# Fitting a minibinder to an N-6 DNA methylase

This site on the N-6 DNA methylase from *Thiolapillus* sp. poses a mixed chemical problem. Its strands offer backbone groups that need hydrogen-bond partners, its helices present nonpolar side chains, and charged residues lie among them. A binder has to satisfy all three kinds of surface with one chain.

Target sequence: MLTLTTELQESAMSALPKYVHVDHRIITGIIDRLSNKNSASEWLRWMIDDVLADLTGQEKQYPPPRDALSDLRELGKLYAQAVFDCTPYTDLFGLIYMDLASRSTKSGLGQFFTPQVVTDMMAKMVGHQAKLPKDRLLTCLEPCCGSGVMLLSFARQIYADHGPGGLSRCGLYAIDLDITCCCMTAAQLLANAYIHEAPYGELLVLRGNALADSEDWITVVHATHPEL

Starting binder sequence: MSSPLDGIYNIIAGTNELPDSPVPDDNDEDVIFISAGLAQEFFDAVTSNDLSSEEIQELFQKTLQKYRDKGEGTIKKIWEKKRRSKERRRQ

Modelled complex:
């Protein structure tokens, strides 16, 4: 029953240009074009929430209007393709964010995220010192995680040095006050774990103030590998 | 809603509860503290000065220690809340 339809779908997918490399600039261009009624920050937040909801099965915290759903579905496909096409663990949402902010002062985007060349250098130095424990996780903690770029660089370095087996022996903990930053971090780390088939031993993303005695913490995502 | 990560991960999301994960010892060599902001400070220092390999390594260690000093209180607060939450549920 499914064999002919599946073969036709696979033929249609194989007819897509294999040469089209999807990177953040294609996604930025689409969001910029869509940002007429709704701001770039609204489109980016919807996109991040959509990606995270798809990866976790959770309901969206910031649901889009019904007429945005088709475009968000396309953006989600392009995001997944970009994660596949680009160097693993590229801070795609950080790049999209910075591109949108630089193109328009009306974007509503005021955050600054560290460039990945910087965090890659730090991750290389950390990786040279890191020893992967045999009977517990090597935990990497970042309060004030922003887009997640530092943890992405850490994951990139462990993947390069030790393969997926190394990442399964790592725990990644991220904290930020800004819920959008937490969602960026969670979405990007989970998307890379899925697409590059390299689950972390543990991922914990918390929204909270790392510098205060507040009790208003939210677990944005807690992902544990059942066999680790 | 099903997730493509089903079978790969047990996922809990969007909750006010801190997780029941084992509490890492913040003095454990198996915990690394990192910060994109401290990475930027380190990068700026290395690229703005003519440092030897030994000086770069010394600066790196100072950067890691500075971050550890800032992060220890946060870990203890999170872990103490997790312990108290566990005790209430078991009683």
């Amino acid at each position: 029953m499914l064999t002919l339809t599946t073969e036709l779908q696979e033929s249609a997918m194989s007819a897509l240009p294999k040469y089209v490399h999807v990177d953040h600039r294609i996604i930025t261009g689409i969001i910029d074009r869509l940002s007429n009624k709704n701001s770039a920050s609204e489109w980016l937040r919807w996109m991040i929430d959509d990606v995270l909801a798809d990866l976790t099965g959770q309901e969206k915290q910031y649901p889009p209007p019904r007429d945005a759903l088709s475009d968000l579905r396309e953006l989600g496909k392009l995001y997944a393709q970009a994660v596949f096409d680009c160097t693993p663990y590229t801070d795609l949402f950080g790049l999209i964010y910075m591109d949108l902010a630089s193109r328009s002062t009306k974007s509503g985007l005021g955050q600054f995220f560290t460039p990945q060349v910087v965090t890659d250098m730090m991750a290389k130095m950390v990786g040279h010192q890191a020893k992967l424990p045999k009977d517990r996780l090597l935990t990497c903690l970042e309060p004030c995680c922003g887009s997640g770029v530092m943890l992405l660089s850490f994951a990139r370095q462990i993947y390069a040095d030790h393969g997926p087996g190394g990442l399964s022996r790592c725990g990644l903990y991220a904290i930020d006050l800004d819920i959008t930053c937490c969602c960026m971090t969670a979405a990007q780390l989970l998307a890379n774990a899925y697409i590059h088939e390299a689950p972390y031993g543990e991922l914990l993303v918390l929204r909270g103030n790392a510098l205060a005695d507040s009790e208003d913490w939210i677990t944005v995502v807690h992902a544990t590998h059942p066999e680790l | 809603m099903s997730s493509p990560l089903d079978g790969i991960y047990n996922i809990i999301a969007g909750t006010n509860e801190l997780p029941d994960s084992p509490v890492p010892d913040d003095n454990d060599e198996d915990v690394i503290f990192i910060s994109a902001g401290l990475a930027q400070e380190f990068f700026d220092a290395v690229t703005s000065n003519d440092l030897s390999s030994e000086e770069i390594q010394e600066l790196f260690q100072k950067t890691l220690q500075k971050y550890r000093d800032k992060g220890e209180g946060t870990i203890k607060k999170i872990w103490e809340k997790k312990r108290r939450s566990k005790e209430r549920r078991r009683q």

The 91-residue binder begins with a tail, followed by two strands joined by a long loop, and then two helices. All structures here are predicted, and effects on binding are computed from them rather than measured. Each trial edits the working design, meaning the best design so far.

## The helices and the N-terminal tail

Trial 1 combines L38E, I56V and F60W, and the predicted association with the target is on par with the working design. Binder L38 and I56 only graze the target, and their replacements make no lasting contact. Binder F60 rests against target M122, M125, V126 and Q129, whereas tryptophan keeps only the methionines. The larger ring brings no evident benefit in this combination, and the edits are dropped.

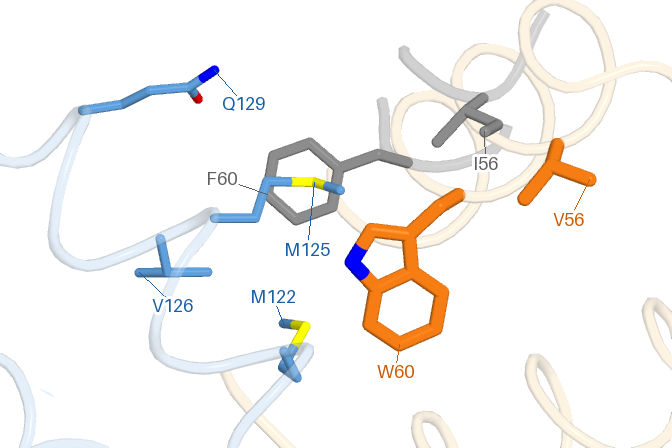
F60W and I56V near target M122, M125, V126 and Q129, with old side chains in gray, new ones in orange and target residues in blue. In every panel, a dashed line is a polar contact in that particular model; the text follows the consensus of the predictions, so the two can differ.

Trial 2 makes M1L, and predicted affinity is maintained relative to the working design. Either side chain lies against target G57, a loop glycine with little surface to offer. The working design keeps methionine.

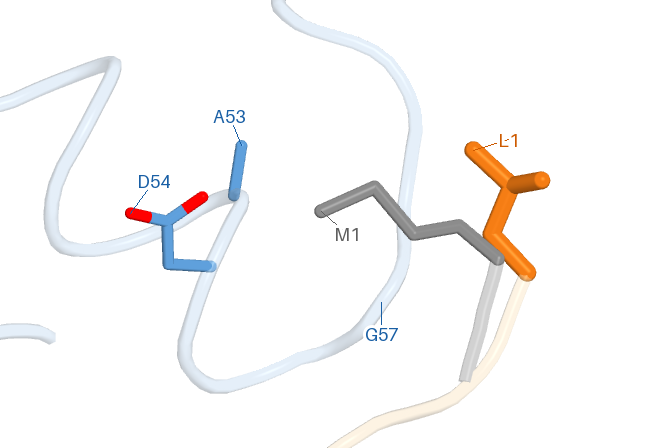
M1L beside target A53, D54 and G57.

Trial 3 brings A39G, Q61D and I78L, which the model estimates to diminish binding. Glycine lacks the methyl group that binder A39 sets against target M122. The shorter aspartate loses the hydrogen bond from binder Q61 to target Q129, and leucine fails to keep the contact of binder I78 with target W217. Any of these losses could contribute, and none of the edits is kept.

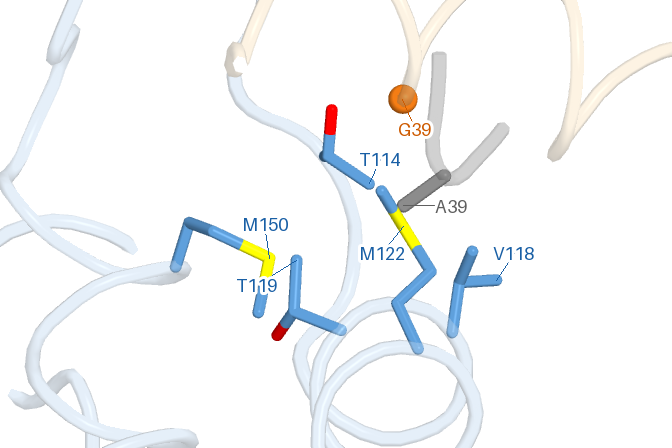
A39G among target T114, V118, T119, M122 and M150.

In trial 4, according to the prediction, K81I makes the binder no better or worse at holding the target. The lysine hydrogen-bonds to the backbone of target S214 and touches target E215, while isoleucine meets target W217 instead. This looks like an even trade of polar for nonpolar contact, and lysine stays.

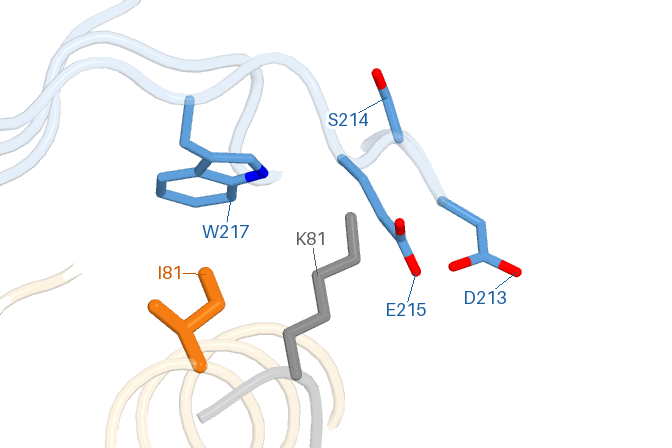
K81I near target D213, S214, E215 and W217.

Trial 5 makes A39D, and the modelled hold on the target is far looser than the working design's. Alanine sits against target M122, but aspartate finds no stable partner, and the neighboring binder Q40 loses target V118. A likely reason is that a carboxylate is costly to strip of water beside a nonpolar helix face. Alanine is retained.

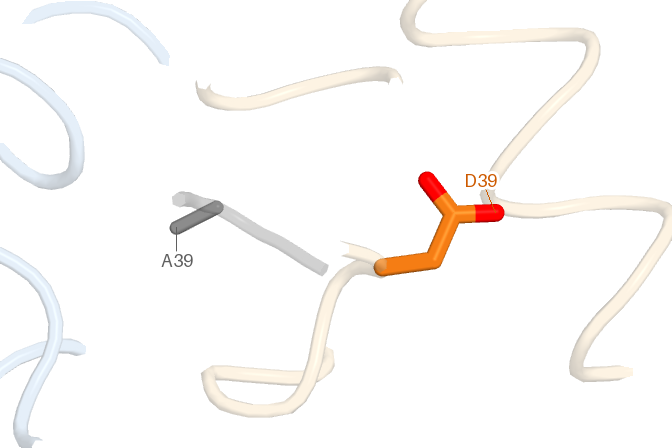
A39D, with the old binder laid onto the new pose and no target residue close enough to be drawn.

For the trial 6 binder, carrying L5M, Q40D and I75S, association is predicted to be disfavored relative to the working design. Binder L5 nestles among target L55, L190 and Y194, of which methionine keeps only Y194. Binder position 40 shifts from target V118 to T114, and serine scarcely reaches target L141, the partner of binder I75. Thinner nonpolar packing may explain the result, though the edits cannot be separated. All are discarded.

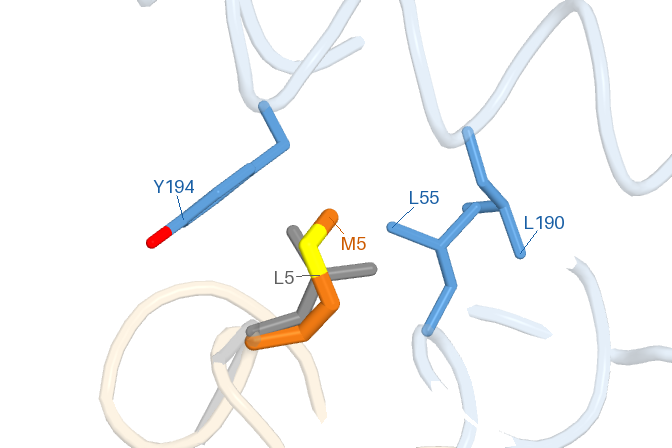
L5M beside target L55, L190 and Y194.

## The second strand and the loop leading into it

Following I34L in trial 7, computed affinity is maintained. The backbone pairing with target L141 survives, as does contact with target M150, while the side chain exchanges target C140, E142 and L151 for V126 and F154. This largely nonpolar pocket seems to accept either branching pattern. Isoleucine stays.

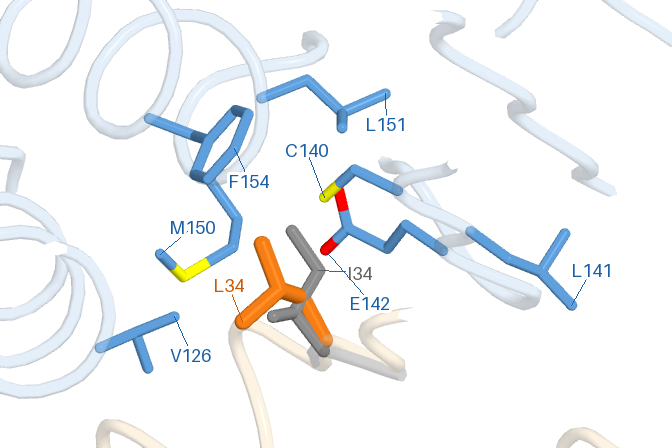
I34L among target V126, C140, L141, E142, M150, L151 and F154.

In trial 8, the model estimates that D30E boosts binding. Both acids form a salt bridge with target R136, but glutamate gives up contact with target P133 and a backbone hydrogen bond with target T139. Nearby, binder V31 now meets target T139, and the backbone of binder A36 hydrogen-bonds to target T114. The edited residue's own contacts do not explain the gain, which may come from these adjustments. D30E enters the working design.

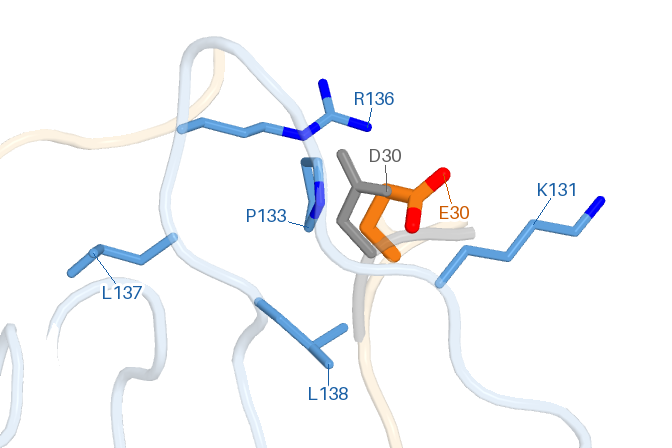
D30E near target K131, P133, R136, L137 and L138.

Trial 9 pairs I32M with A39M, and the prediction is a binder far worse at holding the target. Binder M32 preserves the backbone pairing with target T139 and L141, keeps the isoleucine's packing partners and adds target A130. Binder M39 still touches target M122, but nearby binder A36 loses its hydrogen bond to target T114. Extra bulk may be displacing the binder's first helix. The pair is dropped.

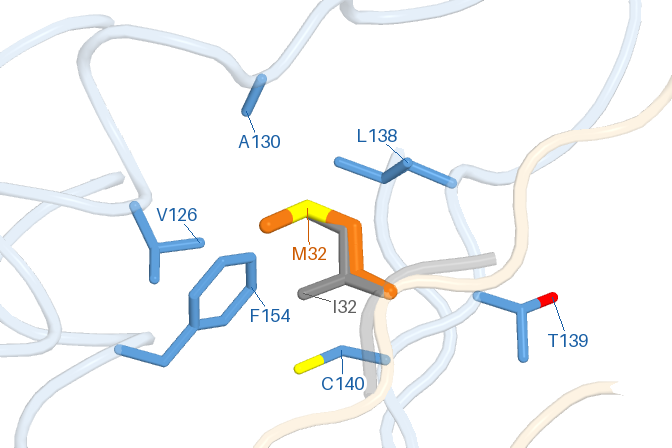
I32M among target V126, A130, L138, T139, C140 and F154.

Trial 10 makes I32M alone, and the expected hold is neither firmer nor looser than the working design's. Methionine keeps the strand pairing and target V126, C140 and F154, trading target L138 for A130. This points to A39M, alone or together with I32M, as the source of the previous loss, and suggests that binder position 39 has little spare room. The working design keeps I32.

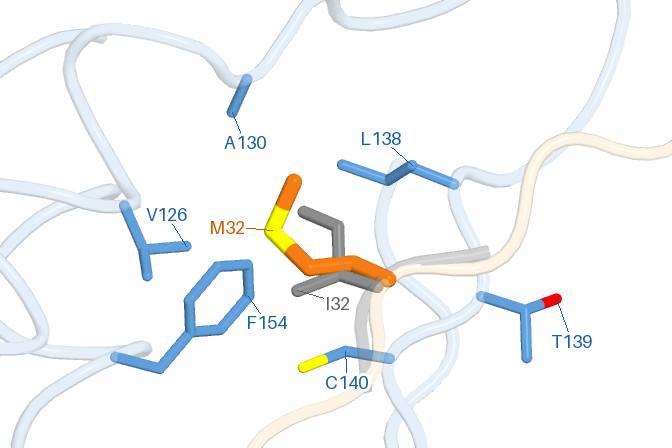
I32M with target V126, A130, L138, T139, C140 and F154 around it.

## The second helix and the loops flanking the first strand

With E17H, S21M and F60W in trial 11, predicted association is disfavored relative to the working design. Binder position 17 bonds to target T219 through its backbone, which histidine does too. Methionine replaces the hydrogen bond from binder S21 to target E202 with a nonpolar contact to target L204, and tryptophan loses target Q129. F60W also appeared in a neutral combination, so no single cause is established. None is carried forward.

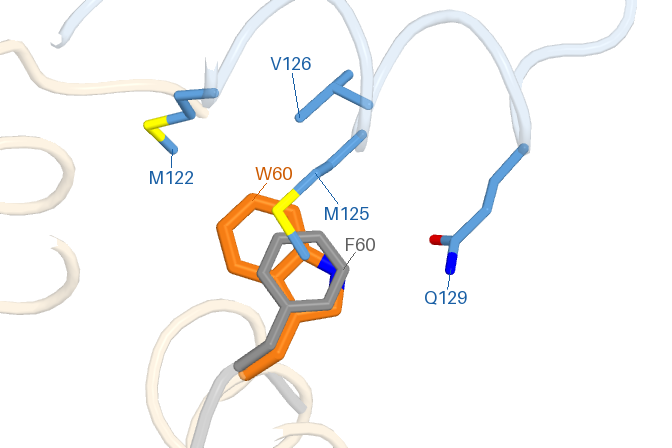
F60W beside target M122, M125, V126 and Q129.

Trial 12 makes K82R, and modelled affinity holds level. Arginine preserves the lysine's hydrogen bond to target Y173 and salt bridge with target E202, and adds a hydrogen bond to target H222. Such a bond may earn little because it replaces bonds to water. Lysine remains.

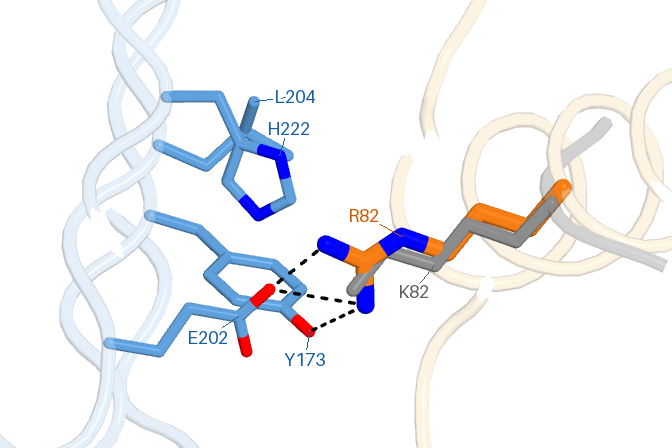
K82R near target Y173, E202, L204 and H222.

Trial 13 combines S2F and P19L, which the model estimates to boost binding. Binder S2 only skims the surface, whereas phenylalanine settles among target V51, L55, Y79, A80, A191, Y194 and I195, a nonpolar pocket well suited to an aromatic ring. Binder L19 keeps the proline's contact with target H222, extends to target A223 and T224, and forms a backbone hydrogen bond to that histidine. Replacing proline frees a backbone NH and relaxes the chain's geometry, which may allow this. Either edit could supply the gain, and both join the working design.

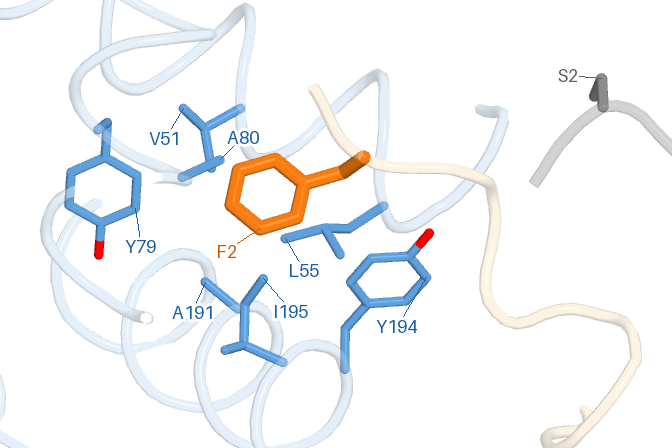
S2F among target V51, L55, Y79, A80, A191, Y194 and I195, with the old binder laid onto the new pose.

## The connecting loop, the tail and the strands

In trial 14, E30N is predicted to make the binder far worse at holding the target. In the current working design, binder E30 only brushes target R136. Asparagine lies against target P133 and R136 and restores the backbone bond with target T139, while farther away binder S3, P4 and A13 lose contacts. The local changes do not explain so large a drop. Glutamate stays.

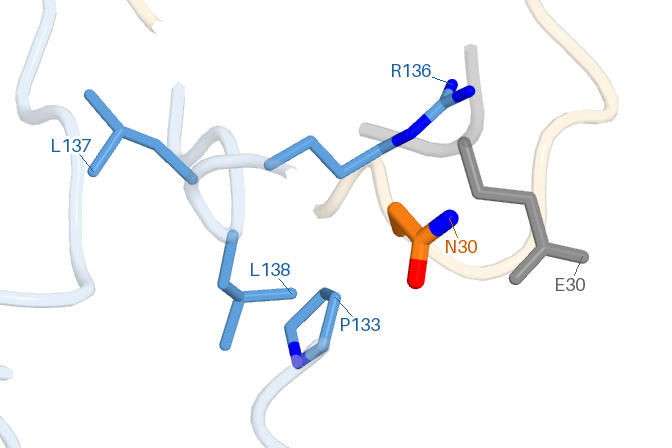
E30N near target P133, R136, L137 and L138.

Trial 15 combines E30N, I32V and L38F, and the computed hold is far looser than the working design's. Asparagine again pairs with the backbone of target T139. The smaller valine keeps the strand pairing but exchanges target F154 for V126, and binder position 38 has no consistent partner before or after. Since E30N alone gives a large loss on this design, the other edits cannot be judged. All are set aside.

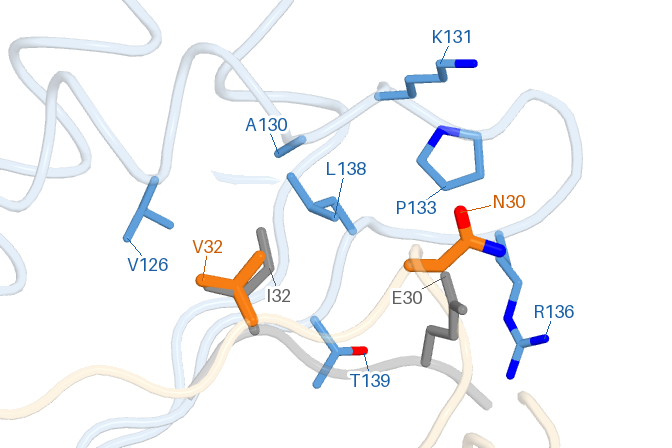
I32V and E30N near target V126, A130, P133, R136, L138 and T139.

For the binder carrying S3G in trial 16, modelled association is on par with the working design. Serine leans against target Y194, while glycine reaches the same residue through a backbone hydrogen bond. The side chain appears dispensable, but with nothing gained, serine remains.

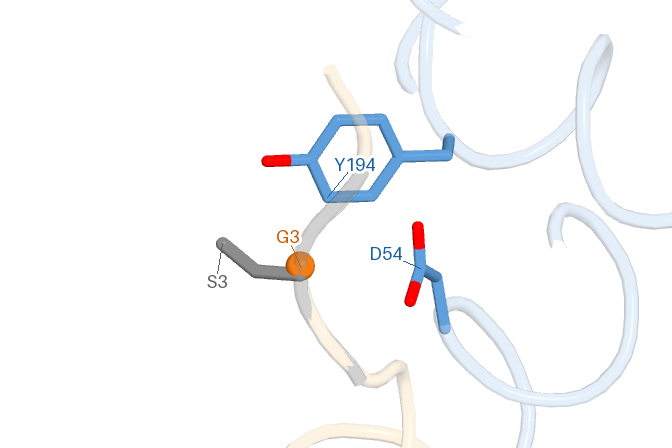
S3G beside target D54 and Y194.

Following S21T, E30N and Y67M in trial 17, predicted affinity increases over the working design. Threonine loses the serine's hydrogen bond to target E202, and methionine touches target M122 as the tyrosine did. Binder N30 again meets target P133, R136 and T139, now adding a backbone hydrogen bond to R136. That arginine also gains contact with binder P24 and a salt bridge with binder D28, while losing binder E29.

The loop may settle differently around target R136 in this combination, though no edit can be credited alone. An edit that is costly by itself can thus belong to a favorable set. All three enter the working design.

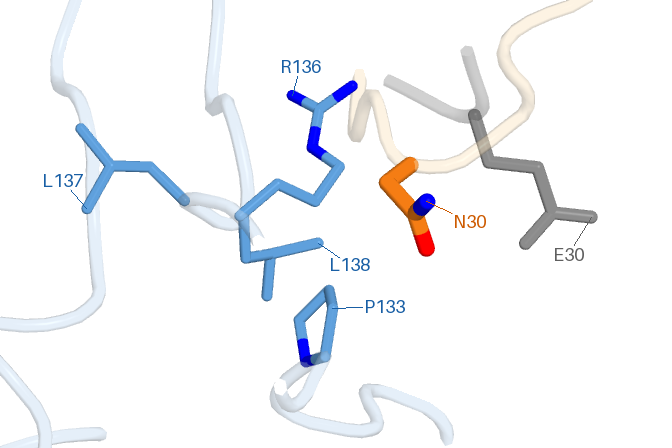
E30N with target P133, R136, L137 and L138 around it.

Trial 18 pairs I12M with L19D, and the model estimates diminished binding. Binder M12 keeps the backbone pairing with target H222, but its side-chain contact moves from that histidine to target Q58. Aspartate loses the leucine's contacts with target H222, A223 and T224, and binder G14 and T15 lose their backbone pairing with target T219. A loosened first strand and loop plausibly account for the result, although neither edit is tested alone. Both are dropped.

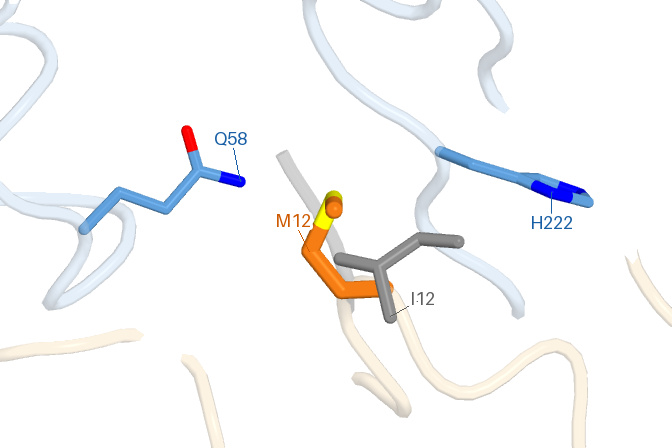
I12M beside target Q58 and H222.

## The whole interface

The best design overall comes from trial 17 and is predicted to bind far better than the start, with a confidently modelled interface. It carries S2F, P19L, S21T, D30N (by way of glutamate) and Y67M.

Final binder sequence: MFSPLDGIYNIIAGTNELLDTPVPDDNDENVIFISAGLAQEFFDAVTSNDLSSEEIQELFQKTLQKMRDKGEGTIKKIWEKKRRSKERRRQ

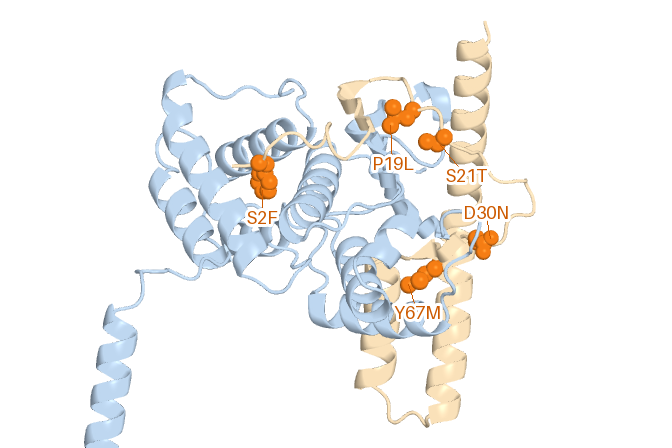
The whole final complex, with the target in pale blue, the binder in pale orange and side chains that differ from the start as orange spheres.

## What this target wants from a binder

The predictions favor a binder that pairs its backbone with two target strands: binder N10, I12, G14 and T15 along target T219 to T224, and binder N30, I32 and I34 along target T139 and L141. Medium-sized nonpolar side chains suit binder positions 32 and 34, where methionine and leucine, respectively, are tolerated.

Around this framework, the favored design places aromatic F2 in the pocket by target L55, Y79 and Y194, with binder L5 alongside and binder L19 against target H222 to T224. Binder F42, F43, F60 and M67 cover the methionine-rich helix around target M122, where small, nonpolar alanine is preferred at binder position 39. Complementary charges complete the interface: binder D28 faces target R136, binder K82 faces target E202, and binder R84 and R88 face target E215.

The predictions argue against aspartate at binder position 39, and probably against bulk there. More tentatively, they disfavor edit sets that strip nonpolar contacts from binder positions 5, 19, 75 or 78. Binder position 30 depends on context: glutamate is favored over the starting aspartate, while asparagine is favored only in the company of T21 and M67.